Sequence changes in a minibinder designed against a Planctomycetota nucleotidyltransferase family protein

The target is a nucleotidyltransferase family protein from Planctomycetota.

Target sequence: MVEFKIVGEELWARMERAVEKVNERLRKTVRILEDAKVPYAVVGGHAVRAWVAQVDEAALRTTQDVDILVRPNDFPAMKDAMIAAGFHHRKTLALDMFVEHPDASARDAVHVVFVGRIERAGDNPNPDIEPLSRSNDFQTVQLETLVFMKLNANRRKDQVHLLDLVSLGLIDQTWTERFPEPLRTRLIDLLNDPDG

Starting binder sequence: SALARAVFREFSSFSPEQRAELKAALRRILAARRGGGKGMSRLARRRYNLLVQYFQLVADSVDDEDDLAQYPDPDTLLALVQSVLDEM

Predicted starting complex, target first:
Amino acid sequence: MVEFKIVGEELWARMERAVEKVNERLRKTVRILEDAKVPYAVVGGHAVRAWVAQVDEAALRTTQDVDILVRPNDFPAMKDAMIAAGFHHRKTLALDMFVEHPDASARDAVHVVFVGRIERAGDNPNPDIEPLSRSNDFQTVQLETLVFMKLNANRRKDQVHLLDLVSLGLIDQTWTERFPEPLRTRLIDLLNDPDG
Amino acid sequence: SALARAVFREFSSFSPEQRAELKAALRRILAARRGGGKGMSRLARRRYNLLVQYFQLVADSVDDEDDLAQYPDPDTLLALVQSVLDEM
């Protein structure tokens, strides 16, 4: 009882609102795309979250970014649907994203990932949306596709996501043979250092 | 251990004593969770899940102290974890 006053219900409520804002952006985006019948898959941190939730709800992570995999031919339809719903398209040389407000940070954006794009010289192209996995709320890529994309990107946050999958037994040493170099070596390194 | 990893990776400023206390508290929560949540109330599970999600959100936004995320000091973090233990 006394300890609730020390941390306060207001702090818990603030934390809940912060997490909910991110979840709301994901749900809004998915609704827009599904209503417009745009083929899509959720990738990135929210896809990791969906796979983790099937095993252990208590191990859930959240991420600020919403990442959507789409085929280039379907992007015009995605763009039209997102703009009609009040989003603003922001394009740089390398990135397409949608923001709810013109002054929003890129961390609050819906990021577009294109099927078949080679993100860096020497990388494998981004895989196709199919085969899909369906959660209650949205479509994601299959786990092997997600691991491929994370190994391919190999950023610090991608390594953290992969370590979560390892720690929960969703992937293990037997998975190393599924991937070509340099992805295979990257996965072996993570398996040998599970604490990061 | 997801919460522990997030905390230790992002909070190098914790004293050895604070890290030891946090680790002991998290071990008790994780032991109850390994029993399928039978040692945790619904509120304790919800608050633990919320702590994990919030710290990951903060880690993604470390350069930005906006209204979306605020980085709690070690004493506040320990109080939040103790609140979960009290609800078990």

All structures and outcomes described here are computed, and none rests on a binding measurement.

1. The binder change p.Gln56Leu replaces a helix 3 glutamine that lies against target Arg61 and hydrogen-bonds to it. The modelled interaction gets weaker, so the starting design remains the current lead. The variant cannot be placed reliably on the target. This site may need a polar group, which leucine lacks.

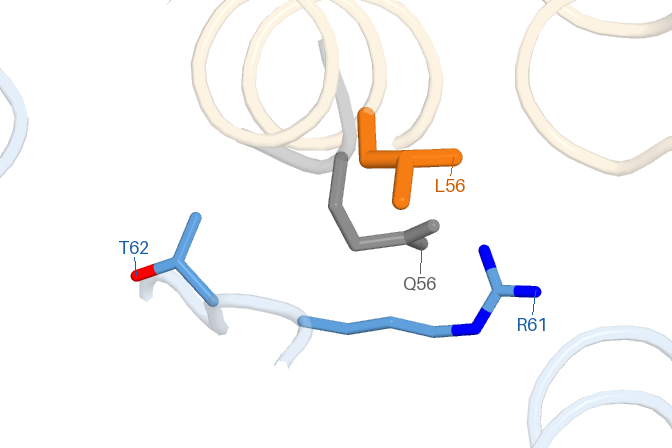
Binder change p.Gln56Leu, with the old side chain gray, the new one orange, and target Arg61 and Thr62 blue. Each close-up shows one of several predicted models, with close polar atoms joined by dashes; only those that persist from model to model count as bonds in the text.

2. In p.Asp60Leu, the binder gives up a helix 3 aspartate that hydrogen-bonds to target Thr63. This variant is a far better predicted binder and becomes the current lead. Leucine rests against the same threonine, and the binder repositions: its Ser13 now hydrogen-bonds to target Arg14 and its Phe14 meets target Leu11, while hydrogen bonds to target Arg61 and Gln64 disappear. A nonpolar side chain probably avoids the cost of stripping water from a carboxylate.

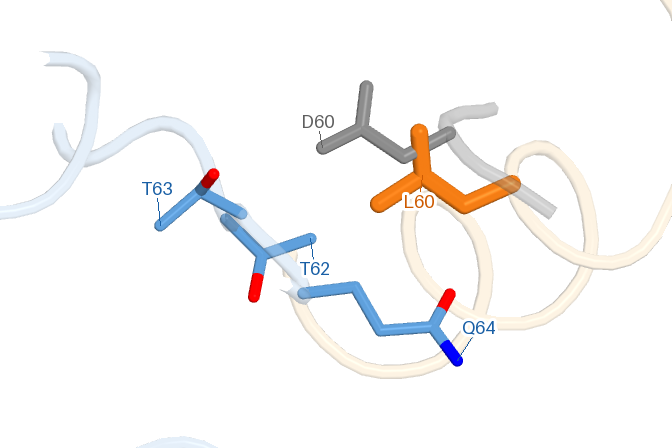
Binder change p.Asp60Leu beside target Thr62, Thr63 and Gln64.

3. This variant combines p.Leu22Val, p.Phe55Leu, p.Leu60Phe and p.Asp63His. Binder Leu22 (helix 2) and Phe55 (helix 3) contact target Met15, binder Leu60 contacts target Thr63, and binder loop residue Asp63 grazes target Arg107. The prediction is essentially unchanged, and the current lead stays. Binder Phe60 spans target Thr62 to Gln64 and, like binder His63, makes a backbone hydrogen bond to target Arg107. Binder Val22 meets target Leu11, whereas binder Leu55 has no lasting contact. Gains and losses may cancel.

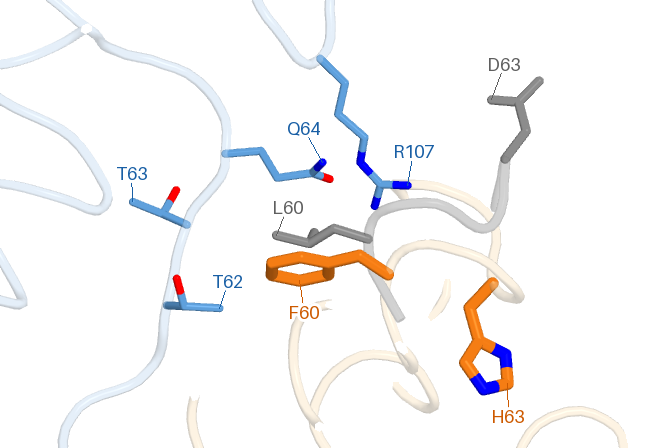
Binder changes p.Leu60Phe and p.Asp63His with target Thr62, Thr63, Gln64 and Arg107.

4. The change p.Leu50Gln alters a helix 3 leucine seated against target Met15, Glu16 and Val19. It is strongly disfavored by the calculation, and no reliable binding arrangement emerges. A flexible, polar amide is probably a poor cover for this largely nonpolar patch of the target helix.

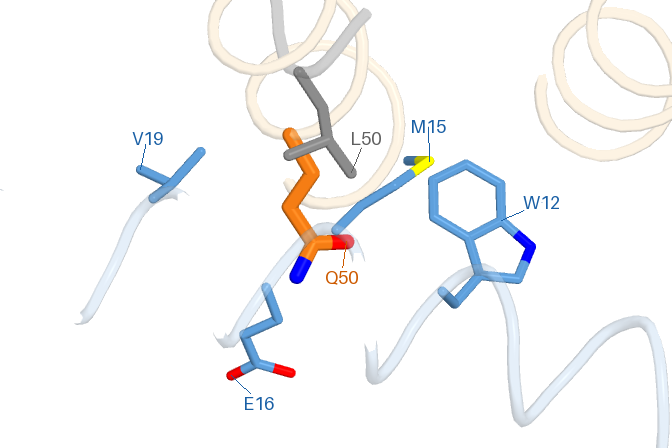
Binder change p.Leu50Gln with target Trp12, Met15, Glu16 and Val19.

5. Here p.Glu21Leu, p.Leu50Ala, p.Asp63Glu and p.Glu65Tyr come together. Binder Glu21 (helix 2) touches target Gly8 and Leu11 and hydrogen-bonds to target Trp12. Binder Leu50 and Asp63 sit as above, and binder Glu65 (helix 4) has no stable partner. The result is a poorer predicted binder. Binder Leu21 contacts target Val7 instead, and binder Ala50 only brushes target Glu16 and Val19. The lost hydrogen bond and the thinner packing could each contribute.

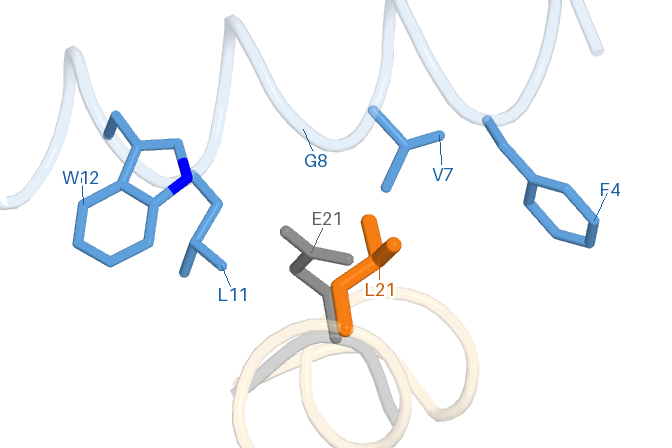
Binder change p.Glu21Leu near target Val7, Gly8, Leu11 and Trp12.

6. With p.Arg47Met, methionine replaces a helix 3 arginine lying against target Trp12. The modelled interaction gets much weaker. Methionine still touches the tryptophan, but binder Ser13, Glu17 and Gln18 lose contacts with target Arg14, Val7 and Leu11, respectively. Arginine may offer a cation–π attraction to the ring, although the local contacts alone do not explain so large a drop.

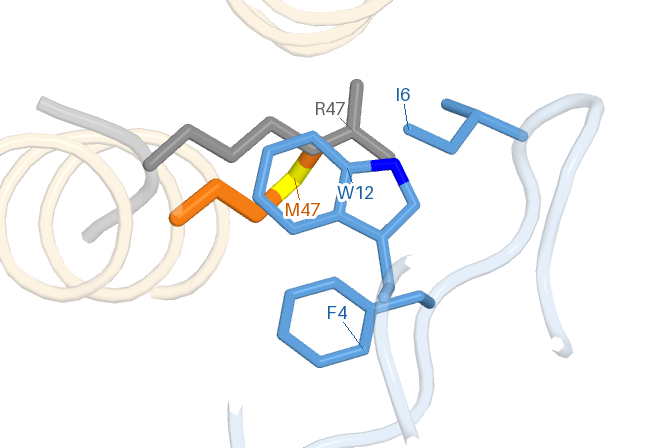
Binder change p.Arg47Met with target Phe4, Ile6 and Trp12.

7. The change p.Phe14Trp enlarges a binder loop residue nestled among target Leu11, Arg14 and Met15. Predicted binding is far poorer. Tryptophan finds no lasting contact, the binder moves, and its Ser13 loses its hydrogen bonds to target Arg14. The larger ring probably does not fit the space that phenylalanine occupies.

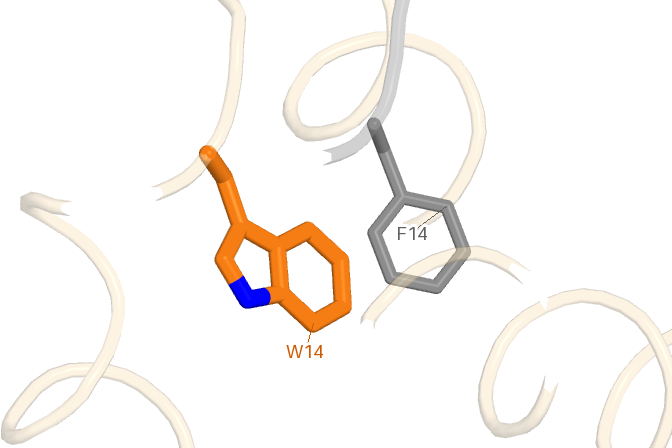
Binder change p.Phe14Trp, with the old binder superimposed on the new pose.

8. Helix 3 receives p.Asn49Asp, p.Leu51Phe and p.Val52Ile, and helix 2 receives p.Ala25Val. Binder Ala25 and Leu51 touch target Trp12, the leucine also reaching target Met15. Binder Asn49 meets target Ala58, and binder Val52 has no regular contact. The calculation disfavors the set. Binder Val25 and Phe51 keep the same partners, but binder Asp49 disengages, and binder Gln53 loses its hydrogen bond to target Arg49. Repulsion between the new aspartate and target Glu57 is one possibility, though no change is isolated.

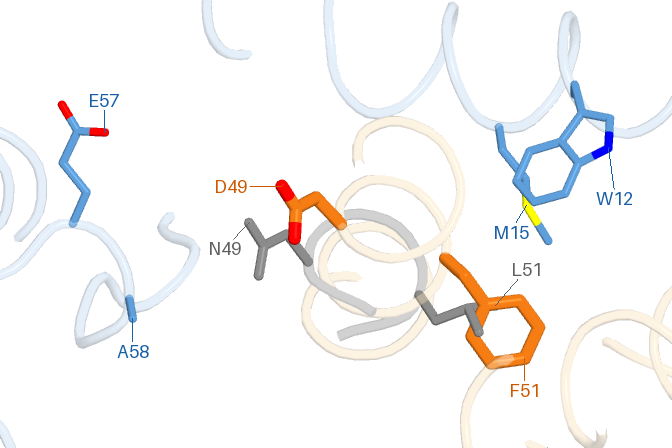
Binder changes p.Leu51Phe and p.Asn49Asp with target Trp12, Met15, Glu57 and Ala58.

9. In p.Gln56Glu, an acid replaces the amide that now lies along target Arg61 and Thr62 and hydrogen-bonds to the latter's backbone. The variant is a much poorer predicted binder. Glutamate retains those contacts and adds a salt bridge to target Arg61, yet the binder shifts, and its Ser13 and Phe14 lose contacts with target Arg14 and Leu11. The new charge pair may draw the binder out of a better overall position.

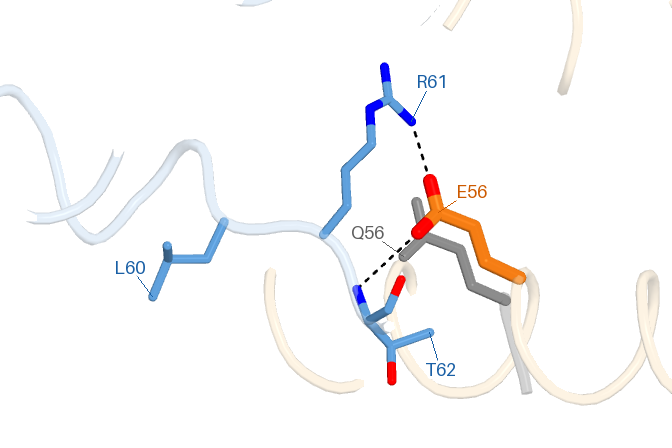
Binder change p.Gln56Glu beside target Leu60, Arg61 and Thr62.

10. The change p.Leu22Tyr affects the helix 2 leucine that contacts target Met15. The modelled interaction weakens sharply. Tyrosine makes no stable target contact, and in the altered pose binder Ser13 and Phe14 again part from target Arg14 and Leu11. Since the smaller valine is tolerated within variant 3, excess bulk is a plausible cause.

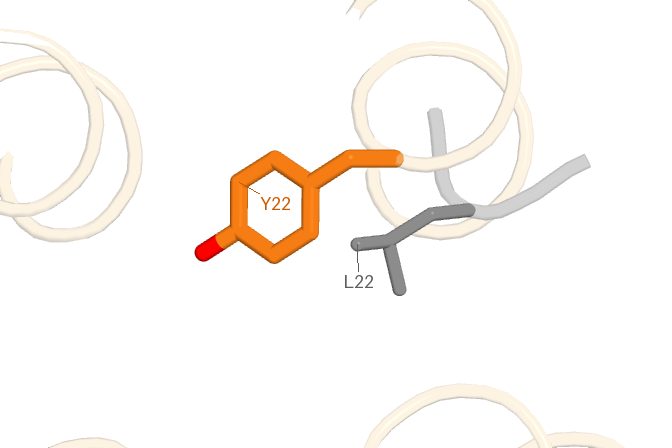
Binder change p.Leu22Tyr, with the old binder overlaid on the new pose.

11. With p.Asn49Trp, a large aromatic replaces the helix 3 asparagine adjoining target Ala58. It is heavily disfavored by the calculation. Tryptophan reaches target Val19, Glu57 and Leu60, but the binder is displaced, losing the same Ser13 and Phe14 contacts. The added local packing apparently cannot repay the disruption elsewhere.

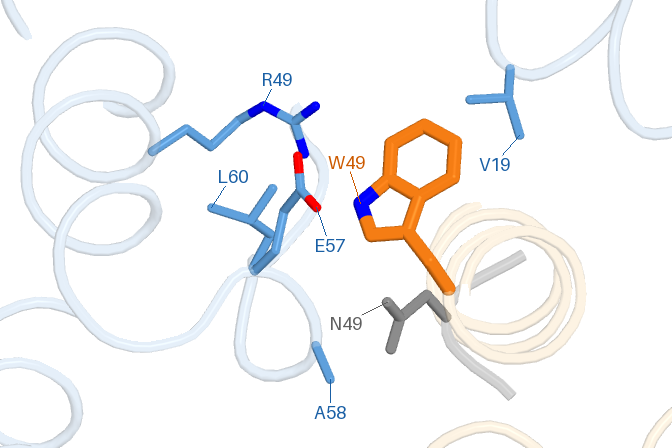
Binder change p.Asn49Trp among target Val19, Arg49, Glu57, Ala58 and Leu60.

12. This variant carries p.Leu51Thr, p.Ala69Arg, p.Pro72Glu and p.Val81Ala. Binder Leu51 touches target Trp12 and Met15, and binder Ala69 (helix 4) touches target Arg156. Binder loop residue Pro72 meets target Val160 and makes a backbone hydrogen bond to target Arg61, while binder Val81 (helix 5) has no persistent contact. The modelled interaction gets stronger, and the whole set enters the current lead. Binder Glu72 keeps the proline's contacts and adds a salt bridge to target Arg156, perhaps offsetting the like charge of binder Arg69 nearby. Binder Thr51 retains only target Met15. No single change can be credited.

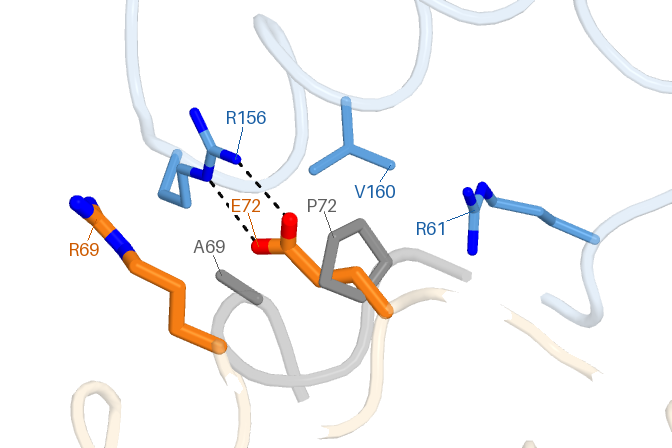
Binder changes p.Pro72Glu and p.Ala69Arg with target Arg61, Arg156 and Val160.

13. The change p.Ala44Met lengthens a helix 3 residue with no consistent target contact. Predicted binding stays about level, and the change is not retained. Methionine also finds no partner, which probably explains the indifference despite some rearranged contacts elsewhere.

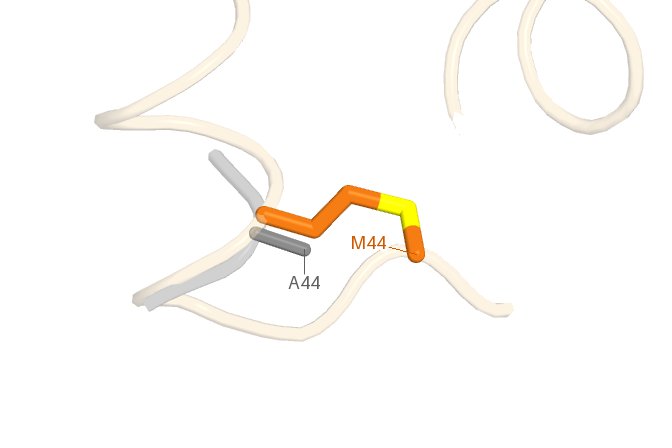
Binder change p.Ala44Met, with no target residue near enough to show.

14. In p.Glu17Leu, leucine replaces a helix 2 glutamate resting on target Val7. A poorer predicted binder results. The valine contact persists, but binder Gln53 and Gln56 lose hydrogen bonds to target Thr62, and binder Glu72 loses its salt bridge. The local contacts do not explain these distant losses.

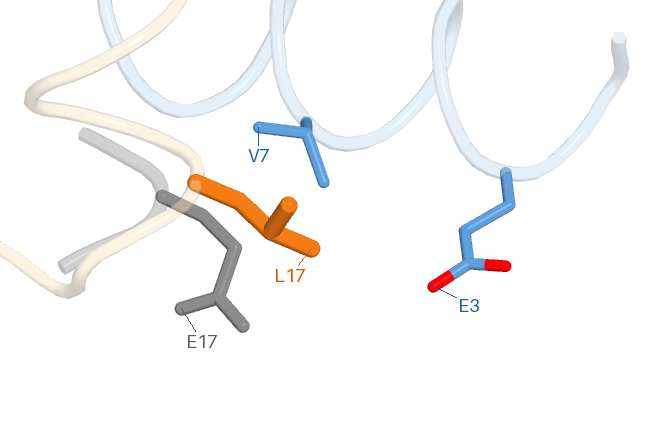
Binder change p.Glu17Leu near target Glu3 and Val7.

15. The change p.Leu50Tyr replaces the helix 3 leucine covering target Met15, Glu16 and Val19. The calculation favors this variant, which becomes the current lead. Tyrosine leaves the methionine, keeps the other contacts and extends to target Glu20, with which it hydrogen-bonds. Unlike glutamine, it probably preserves a broad nonpolar surface while placing a polar tip beside the acid.

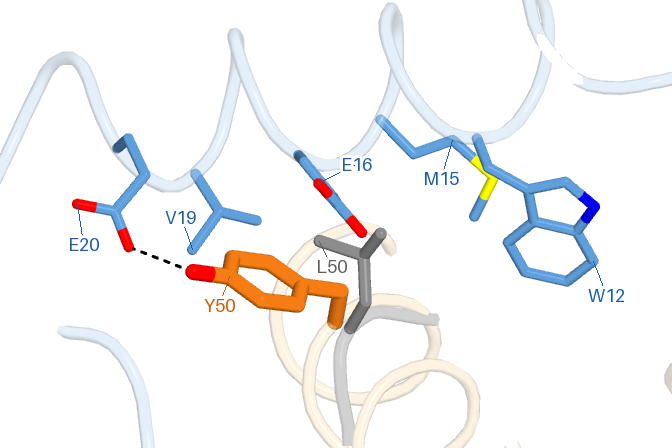
Binder change p.Leu50Tyr with target Met15, Glu16, Val19 and Glu20.

16. With p.Gln82Glu, a helix 5 residue lacking regular target contact acquires a negative charge. The modelled interaction gets weaker. Glutamate likewise has no partner, and binder Asn49 loses a hydrogen bond to the backbone of target Glu57. The contacts offer no direct link between the change and this loss.

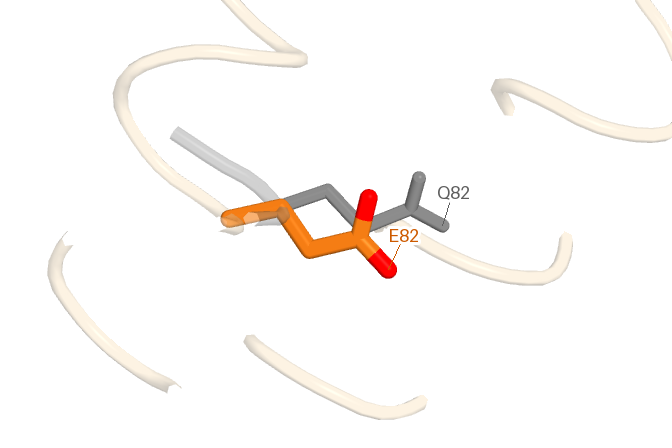
Binder change p.Gln82Glu, with no target residue within drawing range.

17. Helix 3 takes p.Tyr50His, p.Thr51Val, p.Gln53Arg and p.Leu60Glu together. Binder Tyr50 and Thr51 sit as described. Binder Gln53 touches target Val19 and Thr62 and hydrogen-bonds to target Arg49, while binder Leu60 touches target Thr63 and bonds through its backbone to target Arg107. The variant is a far poorer predicted binder. Binder His50 only skims target Trp12 and Glu16, and the hydrogen bonds to target Glu20, Arg49 and Arg107 vanish, although binder Val51 gains target Trp12. Binder Glu60 returns an acid to the surface around target Thr63. That charge and the lost contacts may share responsibility.

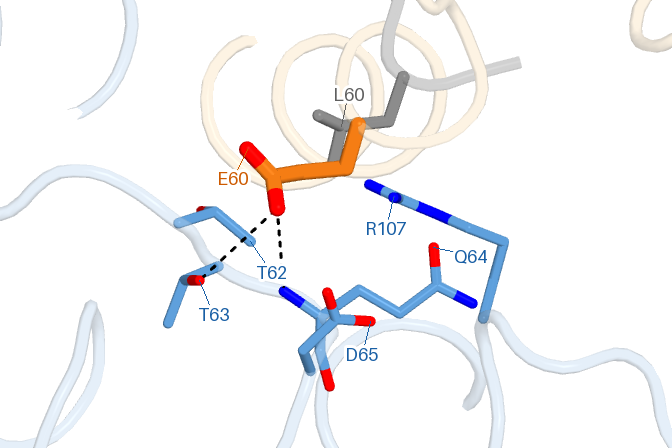
Binder change p.Leu60Glu with target Thr62, Thr63, Gln64, Asp65 and Arg107.

The best design overall is variant 15, a far better predicted binder than the start, with a confidently modelled interface. It carries p.Leu50Tyr, p.Leu51Thr, p.Asp60Leu, p.Ala69Arg, p.Pro72Glu and p.Val81Ala.

Final binder sequence: SALARAVFREFSSFSPEQRAELKAALRRILAARRGGGKGMSRLARRRYNYTVQYFQLVALSVDDEDDLRQYEDPDTLLALAQSVLDEM

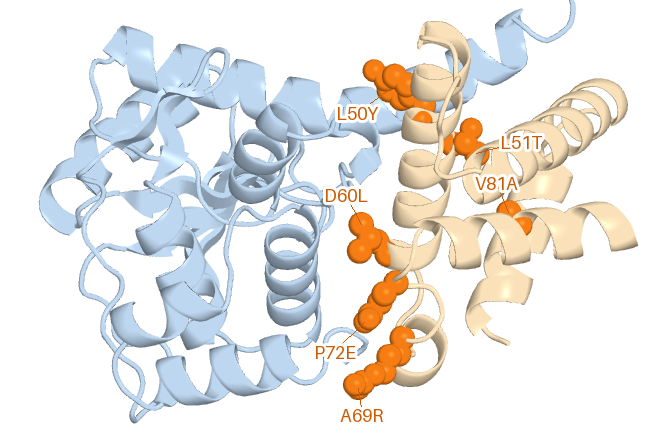
The final complex, with the target pale blue, the binder pale orange and side chains differing from the start as orange spheres.

The predictions favor a binder whose helix 3 covers the target helix from Trp12 to Val22 and the target loop from Arg61 to Thr63. The clearest gains come from nonpolar leucine at binder position 60 and from tyrosine, a ring with a hydrogen-bonding tip, at 50. Among the residues tried, the calculation also prefers arginine at binder position 47 and neutral amides at 49 and 56. Binder Gln53, bonded to target Arg49, and binder Glu72, paired with target Arg156, have support only from combined changes.

The favored pose also holds binder Ser13 and Phe14 against target Arg14 and Leu11. The predictions argue against bulkier aromatics at binder positions 14, 22 and 49, acids at 56 and 60, and small or flexible polar residues at 50. A new salt bridge or extra packing is disfavored in these variants when it comes at the expense of that pose.